The target was a heavy metal transporter from Anaerolineae, or possibly one domain of it.

Target sequence: MDKKSFQVPNIGCDGCVKTIKNELSALPGVKRVDGEVESKVVTVEWDDPANWDKIVETLREIDYAPAGA

Starting nanobody binder, numbered sequentially along the chain: QLQLVESGGGLVQPGGSLRLSCEASGFTLSNNPNAWYRQAPGKQRELVAFIDEDGDINYADSVKGRFTISRDNAKNTVYLQMNSLRPEDTAIYYCAKIDVDDDGKIYSYWGKGTPVTVSS

Predicted complex (target, then binder):
Amino acid sequence: MDKKSFQVPNIGCDGCVKTIKNELSALPGVKRVDGEVESKVVTVEWDDPANWDKIVETLREIDYAPAGA
Amino acid sequence: QLQLVESGGGLVQPGGSLRLSCEASGFTLSNNPNAWYRQAPGKQRELVAFIDEDGDINYADSVKGRFTISRDNAKNTVYLQMNSLRPEDTAIYYCAKIDVDDDGKIYSYWGKGTPVTVSS
Repeated sequence: MDKKSFQVPNIGCDGCVKTIKNELSALPGVKRVDGEVESKVVTVEWDDPANWDKIVETLREIDYAPAGA
Repeated sequence: QLQLVESGGGLVQPGGSLRLSCEASGFTLSNNPNAWYRQAPGKQRELVAFIDEDGDINYADSVKGRFTISRDNAKNTVYLQMNSLRPEDTAIYYCAKIDVDDDGKIYSYWGKGTPVTVSS
């Protein structure tokens, strides 16, 4: 089980967080996703076959790239 | 009771330096993400610096190379060293602790802010 907390600057509302949760939860291996509008922080927990590179790629595709990615 | 208290703000000339401190009471800062945010008048609050639970650090592009976040776990304090300050750095600076519980839910704790003014 791997876990990472990171910022997503494009989060502006609850709908943004819902989109991120839905898209990441659909990835094989992703176990938990949460996001908070006020801090623009997302946390993801995952196992194989998910990995950080796939999570970042998915976030970029939906225009919610992590800060510094 | 749980508090984050920022200090170290003030008035400084362009090109100057300030060191902000954020001391936690009632909880510990270690093993959690900590961050500095800022909000200028009429603007949205923005990330300045973020240190994650593993110690990996990210900065906003506008402050890279000028600002440094650090953490002293023994003092339960997170710092923001601000060098080469510019008038556009004028804002209220907020410290935050990001907590993720056993169910993976995010909670954030915020200070009241410390004002920084960089005079032109």

All structures and outcomes described here were computed rather than measured.

The first candidate changed isoleucine 98 to phenylalanine in the binder's CDR3 loop, and predicted binding was much stronger. Ile98 had rested against target Val41, whereas Phe98 reached both Val41 and Ser39. The larger, flat ring probably covered this patch more fully. Elsewhere, binder Glu53 settled against target Lys4 and Ser5, while binder Phe50 lost contact with target Gln7, and binder Ile106 with target Glu36 and Val42. This design became the current lead, and Phe98 was carried forward.

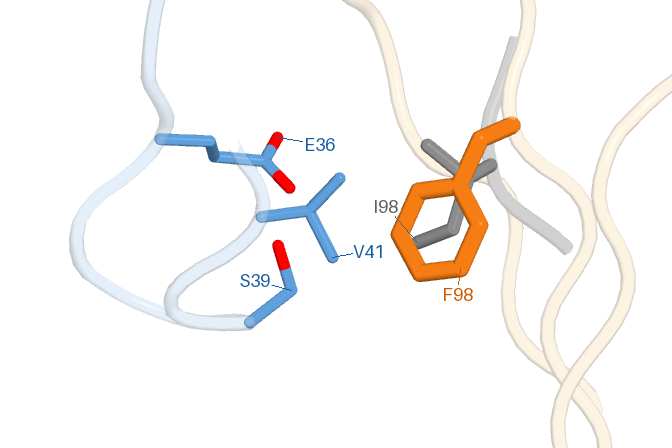
Isoleucine 98 to phenylalanine, with the old side chain in gray, the new one in orange, and target Glu36, Ser39 and Val41 in blue. Throughout, dashed lines are the polar contacts of just the one model drawn; a bond that most other predictions lack is treated as absent in the text.

Changing aspartate 102 to serine, also in CDR3, left predicted binding about the same. Both residues hydrogen-bonded to target Arg32 through their own backbone, which may explain why the acidic side chain was dispensable. Binder Val100 lost its contact with target Lys3 at no evident cost. The current lead kept Asp102.

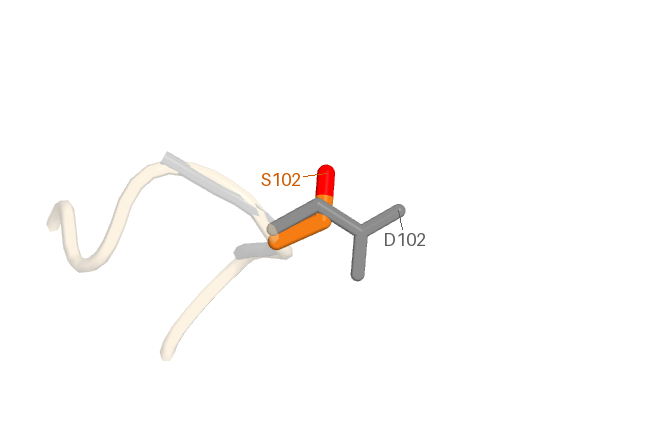
Aspartate 102 to serine, with no target residue near enough to be drawn.

The candidate that took valine 100 to tyrosine in CDR3 was predicted to bind worse. Like valine, tyrosine lay against target Lys3 and Thr43, and it added a hydrogen bond to target Ser5. The backbone of binder Ser108 also gained a hydrogen bond to target Glu36. These gains did not account for the result, though the bulky ring may have been awkward to accommodate. Val100 stayed.

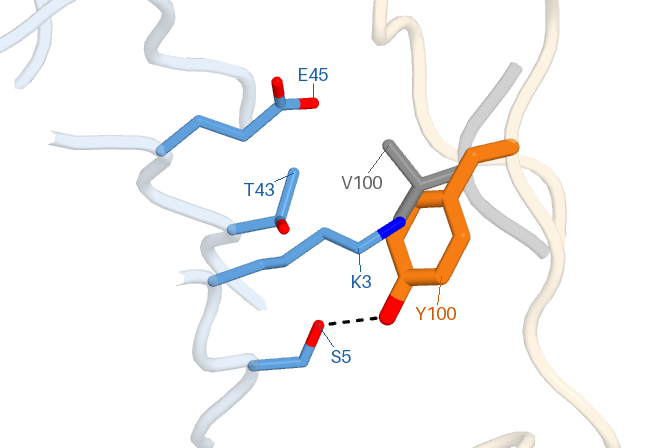
Valine 100 to tyrosine, shown with target Lys3, Ser5, Thr43 and Glu45.

Further along CDR3, the substitution of glycine 104 to histidine was computed to be unfavorable and was set aside. Glycine had only grazed target Arg32, Asp34, Thr43 and Glu45, while histidine leaned on Arg32 and hydrogen-bonded to it. Nearby, binder Ile106 gave up target Thr43 and picked up Glu36 and Val42. One possible reading is that making room for the ring disturbed the seating of the loop by more than the new bond repaid.

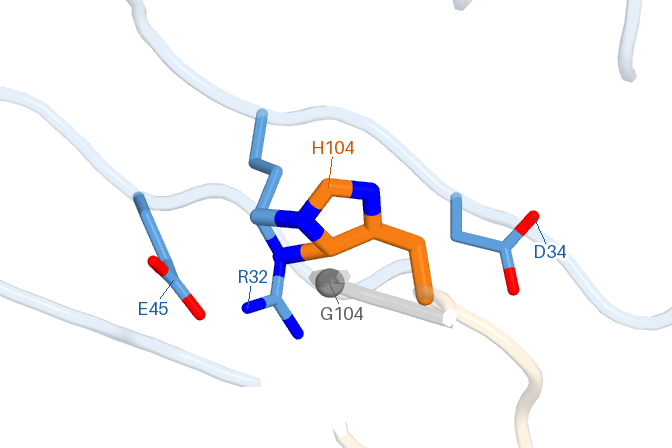
Glycine 104 to histidine, beside target Arg32, Asp34 and Glu45.

In CDR2, changing glutamate 53 to tyrosine weakened predicted binding. Glu53 had lain along target Lys4 and Ser5, hydrogen-bonding to both the backbone and the side chain of Ser5. Tyrosine spread onto target Lys3 as well and kept the side-chain bond, but lost the bond to the backbone. Binder Asp52 now touched Ser5 and took over that backbone bond, and binder Val100 parted from target Lys3. The rearrangement apparently did not make up for a flexible acidic residue near the target's lysines, and Glu53 was retained.

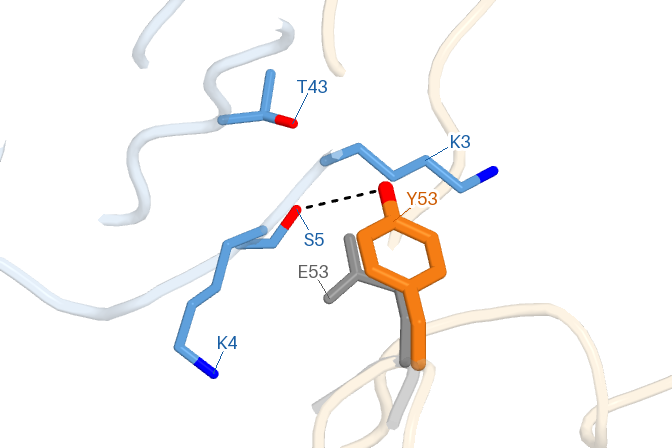
Glutamate 53 to tyrosine, with target Lys3, Lys4, Ser5 and Thr43.

Glycine 55 to aspartate, in the same loop, made no appreciable difference to predicted binding. Neither residue held a lasting contact with the target, so the added charge presumably had no partner, even though binder Asp56 next door paired with target Lys4. The current lead was unchanged.

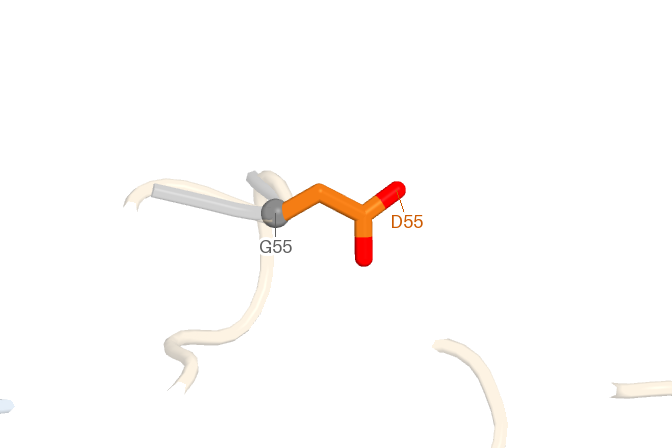
Glycine 55 to aspartate, with no target residue within drawing range.

Predicted binding was weaker when CDR3 was changed from serine 108 to threonine. Either hydroxyl could hydrogen-bond to target Glu36. Binder Val100 lost touch with target Lys3, but that had also happened without penalty in the Ser102 candidate, so the contacts offered no clear explanation. Threonine's extra methyl group may have restricted how the hydroxyl could approach its partner. Ser108 remained.

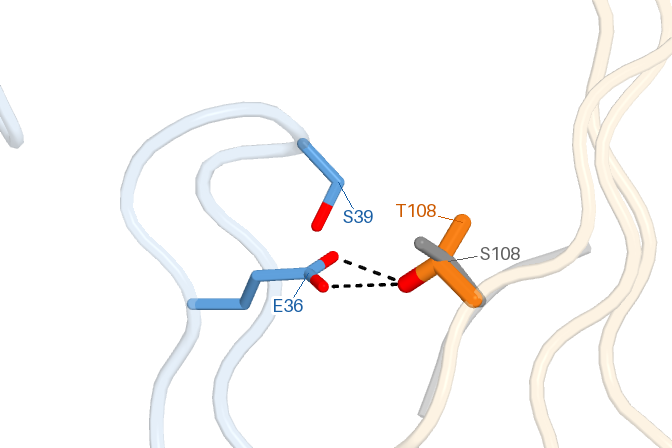
Serine 108 to threonine, alongside target Glu36 and Ser39.

At the neighboring CDR3 position, a candidate carrying tyrosine 107 to phenylalanine was predicted to bind about as well as the current lead. Both rings merely brushed target Glu36, suggesting that the tyrosine hydroxyl contributed little. The contact between binder Val100 and target Lys3 again disappeared. The substitution was not adopted.

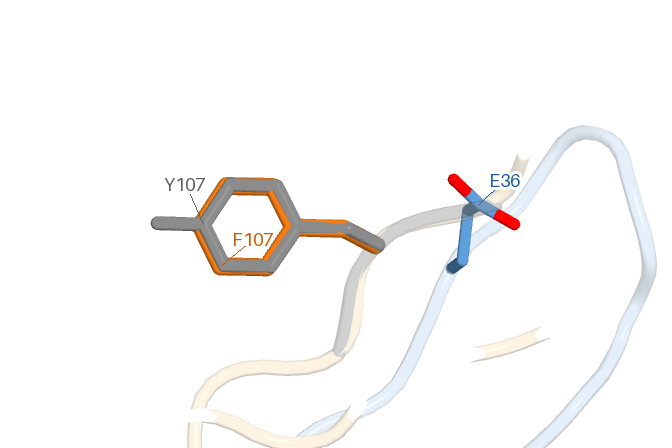
Tyrosine 107 to phenylalanine, shown with target Glu36.

Isoleucine 106 to tryptophan, in CDR3, was computed to be highly unfavorable. Ile106 had nestled among target Asp34, Gly35, Val41 and Thr43, with its backbone hydrogen-bonded to Asp34. Tryptophan touched Asp34, Glu36 and Val41, but the hydrogen bond was gone and the binder shifted on the target. Binder Asp52 switched its salt bridge from target Lys4 to Lys3, binder Phe50 left target Phe6, and binder Glu53 left target Lys4. New backbone hydrogen bonds from binder Arg45 and Leu47 to target Gln7 did not compensate. The indole was probably too large for the site, with consequences reaching as far as CDR2. Ile106 was kept.

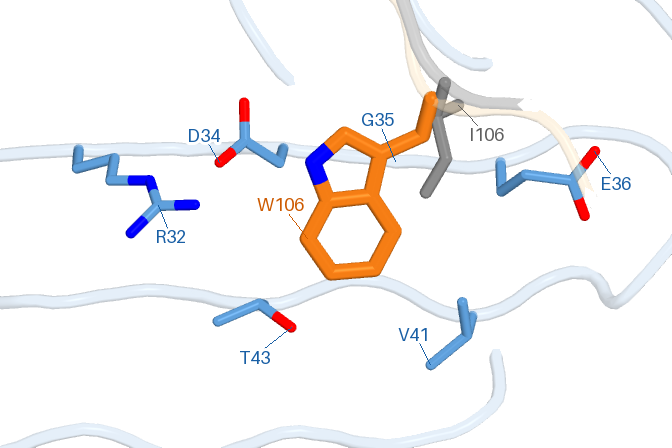
Isoleucine 106 to tryptophan, with the old binder overlaid on the new pose and target Arg32, Asp34, Gly35, Glu36, Val41 and Thr43 drawn.

With glutamate 53 to asparagine in CDR2, the nanobody was predicted to bind worse. Asparagine hydrogen-bonded to the backbone of target Lys3 and Ser5, but lacked glutamate's packing against Lys4 and Ser5 and its bond to the Ser5 side chain. Binder Val100 also slipped off target Lys3. Since both a large aromatic and a short amide fell short here, glutamate's combination of reach and negative charge seemed to matter, and it stayed in place.

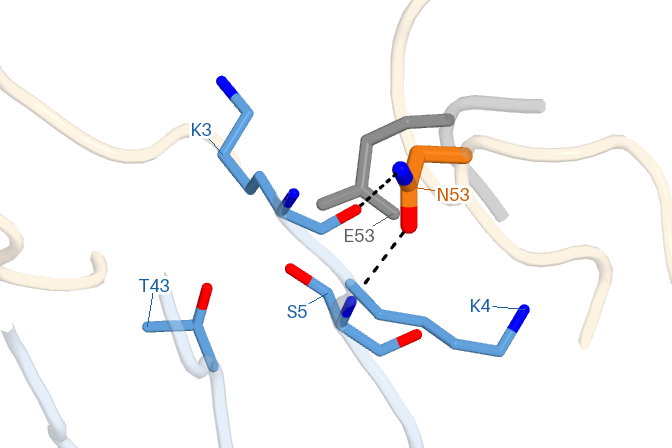
Glutamate 53 to asparagine, near target Lys3, Lys4, Ser5 and Thr43.

Changing phenylalanine 50 to isoleucine in CDR2 made predicted binding far weaker. The ring had sat against target Ser5 and Phe6, whereas isoleucine found no stable contact. Binder Glu53 also lost its packing against target Lys4 and Ser5 and its bond to the Ser5 backbone, while binder Ile106 gained a contact with target Val42. Isoleucine is hydrophobic too, but it probably lacked the reach and flat face needed to hold CDR2 against this strand. The current lead kept Phe50.

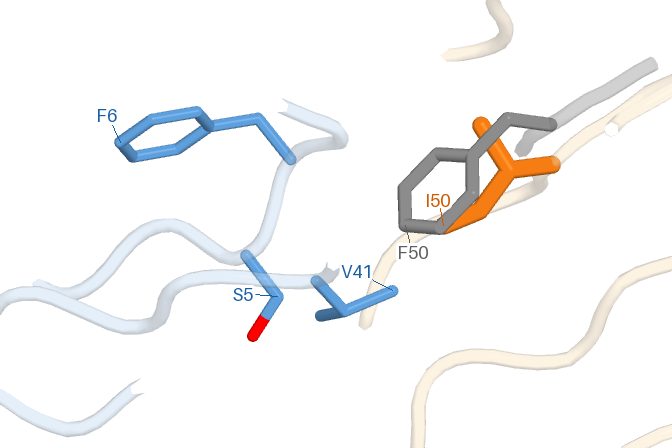
Phenylalanine 50 to isoleucine, with target Ser5, Phe6 and Val41.

The next candidate changed asparagine 58 to valine in CDR2 and was predicted to bind better. Both side chains rested on Ala67, in a loop of the target, so the gain did not come from a new partner. A likely reason is a better chemical match: valine offers a nonpolar surface to alanine's methyl group, whereas a polar amide pays a price for being shielded from water. This candidate, carrying Phe98 and Val58, became the current lead.

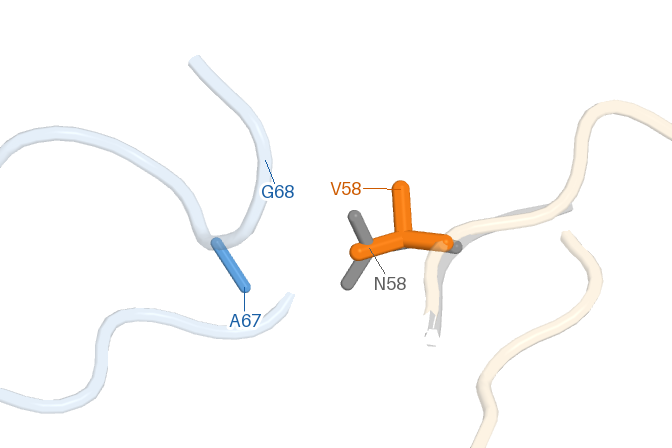
Asparagine 58 to valine, beside target Ala67 and Gly68.

Aspartate 102 to serine was then tried in this background, and predicted binding was essentially unchanged. Here both aspartate and serine made only glancing contact with target Arg32. The carboxylate again seemed to add little, and the substitution was not carried forward.

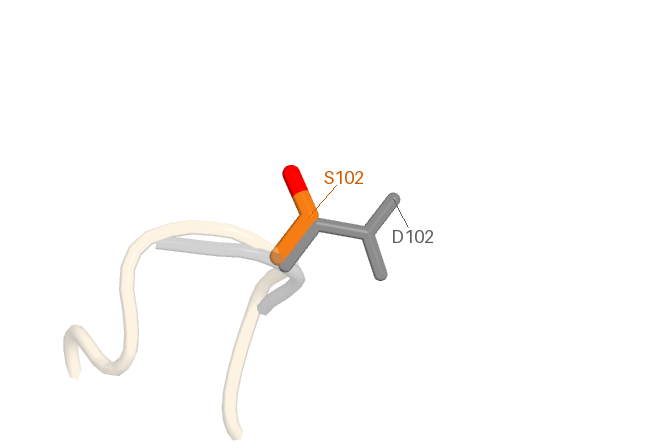
Aspartate 102 to serine, with no target residue close enough to appear.

Predicted binding became much weaker with valine 100 to proline in CDR3. Proline still touched target Lys3 and Thr43, and binder Ile106 gained a contact with target Val42, so the contacts alone left the drop unexplained. Proline restricts backbone angles and has no amide hydrogen to donate, and either property could have strained the loop. Valine, favored over both tyrosine and proline, was retained.

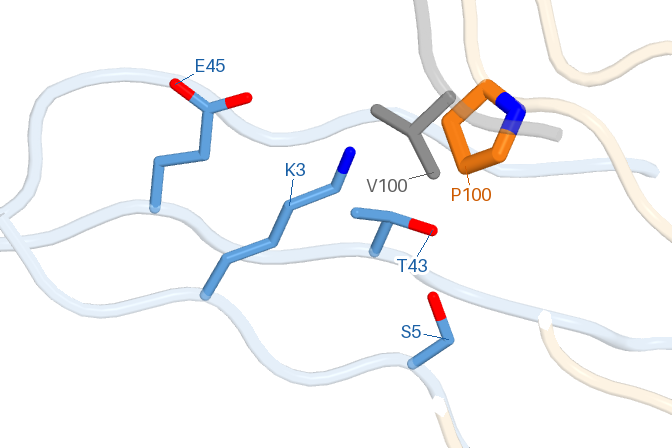
Valine 100 to proline, shown with target Lys3, Ser5, Thr43 and Glu45.

The CDR3 substitution of lysine 105 to arginine was computed to be roughly neutral. Lysine had lain against target Asp34, while arginine only skimmed it. Either that packing mattered little or a positive charge near the aspartate was enough, and this candidate could not distinguish the two. Lys105 stayed.

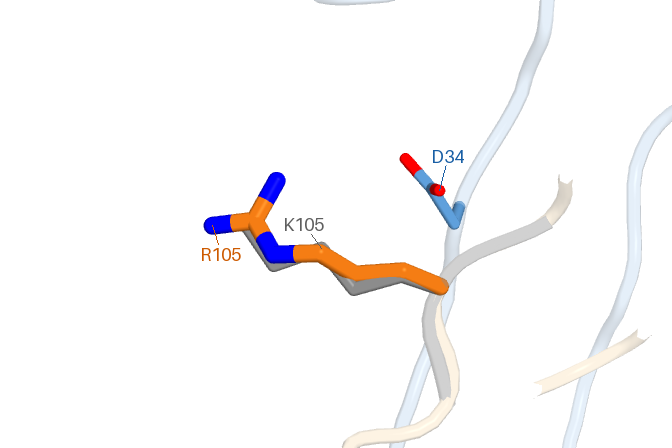
Lysine 105 to arginine, next to target Asp34.

A candidate with aspartate 102 to tryptophan was predicted to bind much like the current lead and did not replace it. Where aspartate had lightly touched target Arg32, tryptophan made a hydrogen bond to it through its own backbone, with no packing by the ring. Acidic, small polar and large aromatic residues all fared alike, which suggested that this CDR3 side chain lay largely outside the interface.

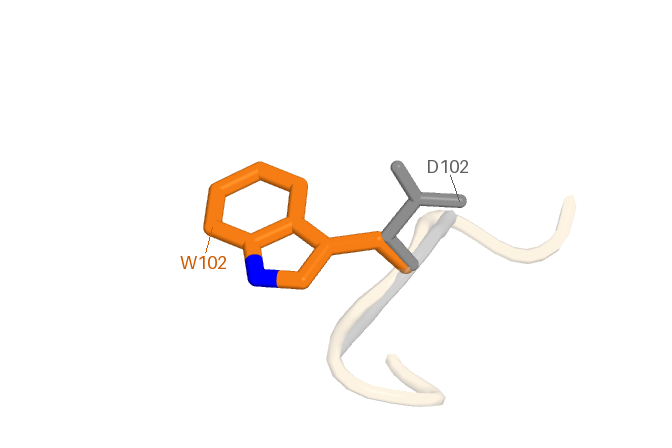
Aspartate 102 to tryptophan, with no target residue near enough to be shown.

Back in CDR2, phenylalanine 50 to valine was computed to be strongly unfavorable. In the current lead, Phe50 contacted target Ser5, Phe6 and Val41. With valine, the binder could not be placed reliably on the target, so no new contacts could be described. The result agreed with the isoleucine candidate in suggesting that a smaller branched side chain could not stand in for the ring, and Phe50 remained.

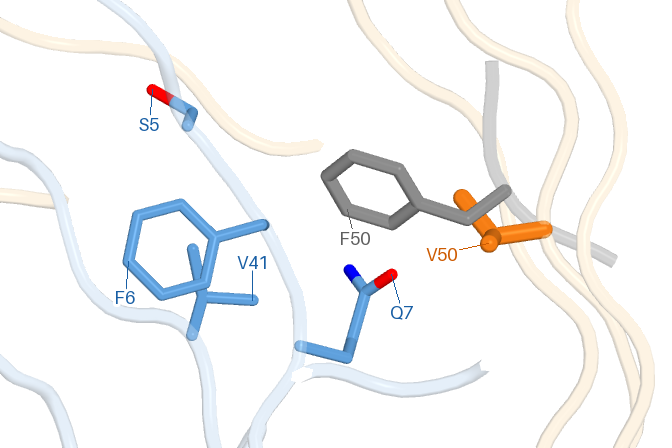
Phenylalanine 50 to valine, with target Ser5, Phe6, Gln7 and Val41.

Changing glycine 104 to aspartate in CDR3 left predicted binding about where it was. Of glycine's faint contacts with target Arg32, Asp34, Thr43 and Glu45, aspartate kept only the one with Asp34. The backbone of binder Val100 gained hydrogen bonds to target Lys3 and Arg32, and binder Asp101 formed a salt bridge with Lys3. In exchange, binder Ile106 lost its bond to target Asp34 and its contact with Thr43, and binder Phe50 lost target Val41. Gains and losses appeared to cancel, and Gly104 was kept.

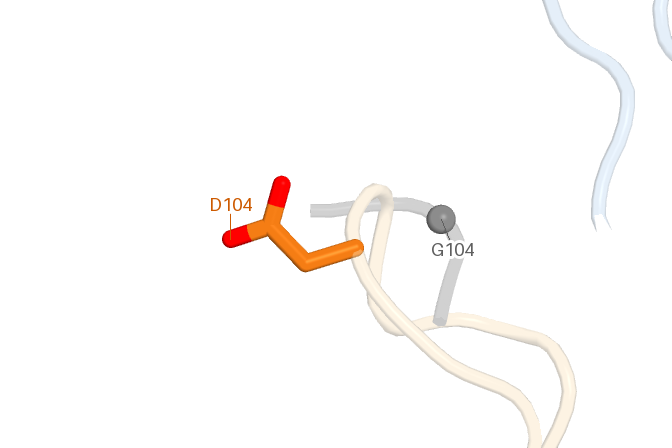
Glycine 104 to aspartate, with the old binder overlaid on the new pose and no target residue close enough to be drawn.

Aspartate 103 to alanine, also in CDR3, had no clear effect on predicted binding and was not adopted. Both residues scarcely reached target Arg32. As at position 102, an acidic residue in the vicinity of an arginine did not seem to amount to a useful salt bridge.

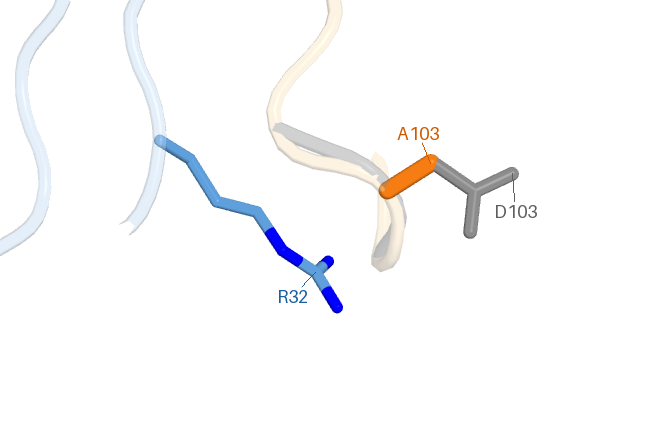
Aspartate 103 to alanine, shown with target Arg32.

The best design overall combined isoleucine 98 to phenylalanine with asparagine 58 to valine. It was predicted to bind far better than the starting nanobody, and its interface was modelled with confidence.

Final sequence: QLQLVESGGGLVQPGGSLRLSCEASGFTLSNNPNAWYRQAPGKQRELVAFIDEDGDIVYADSVKGRFTISRDNAKNTVYLQMNSLRPEDTAIYYCAKFDVDDDGKIYSYWGKGTPVTVSS

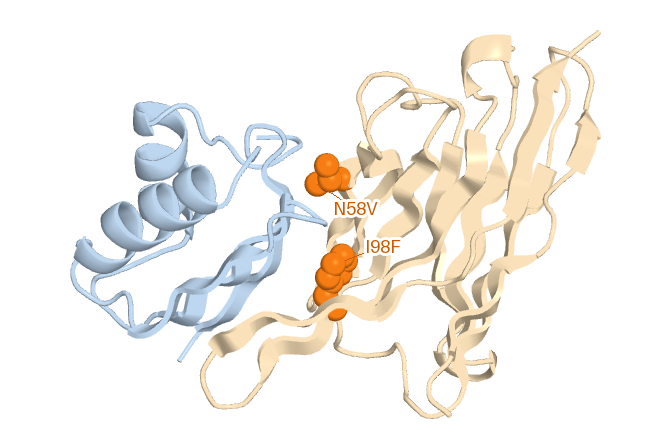
The whole final complex, with the target in pale blue, the binder in pale orange and the side chains that differ from the start as orange spheres.

Against this target, the predictions favored nonpolar side chains sized to their sites. These were an aromatic ring at binder position 50 for target Ser5, Phe6 and Val41, another at 98 for target Ser39 and Val41, and a valine at 58 for target Ala67. Compact branched residues were preferred at binder 100, where valine met target Lys3 and Thr43, and at 106, where isoleucine fitted among target Asp34, Gly35, Val41 and Thr43 while its backbone bonded to Asp34.

Around that packing, the predictions favored a long acidic side chain at binder 53 for target Lys4 and Ser5, and the small hydroxyl side chain of binder Ser108 for target Glu36. The final model also had salt bridges from binder Asp52 and Asp56 to target Lys4, and contacts from binder Pro33 to target Ser5, binder Leu47 to target Gln7, and binder Tyr37 and Trp110 to target Ser39, although those positions were never varied. The substitutions tried at binder 55, 102, 103, 105 and 107, and aspartate at 104, were tolerated without benefit. In the binder, the predictions argued against tyrosine or asparagine at 53, tyrosine at 100, histidine at 104 and threonine at 108, and most strongly against a smaller aliphatic residue at 50, proline at 100 or tryptophan at 106.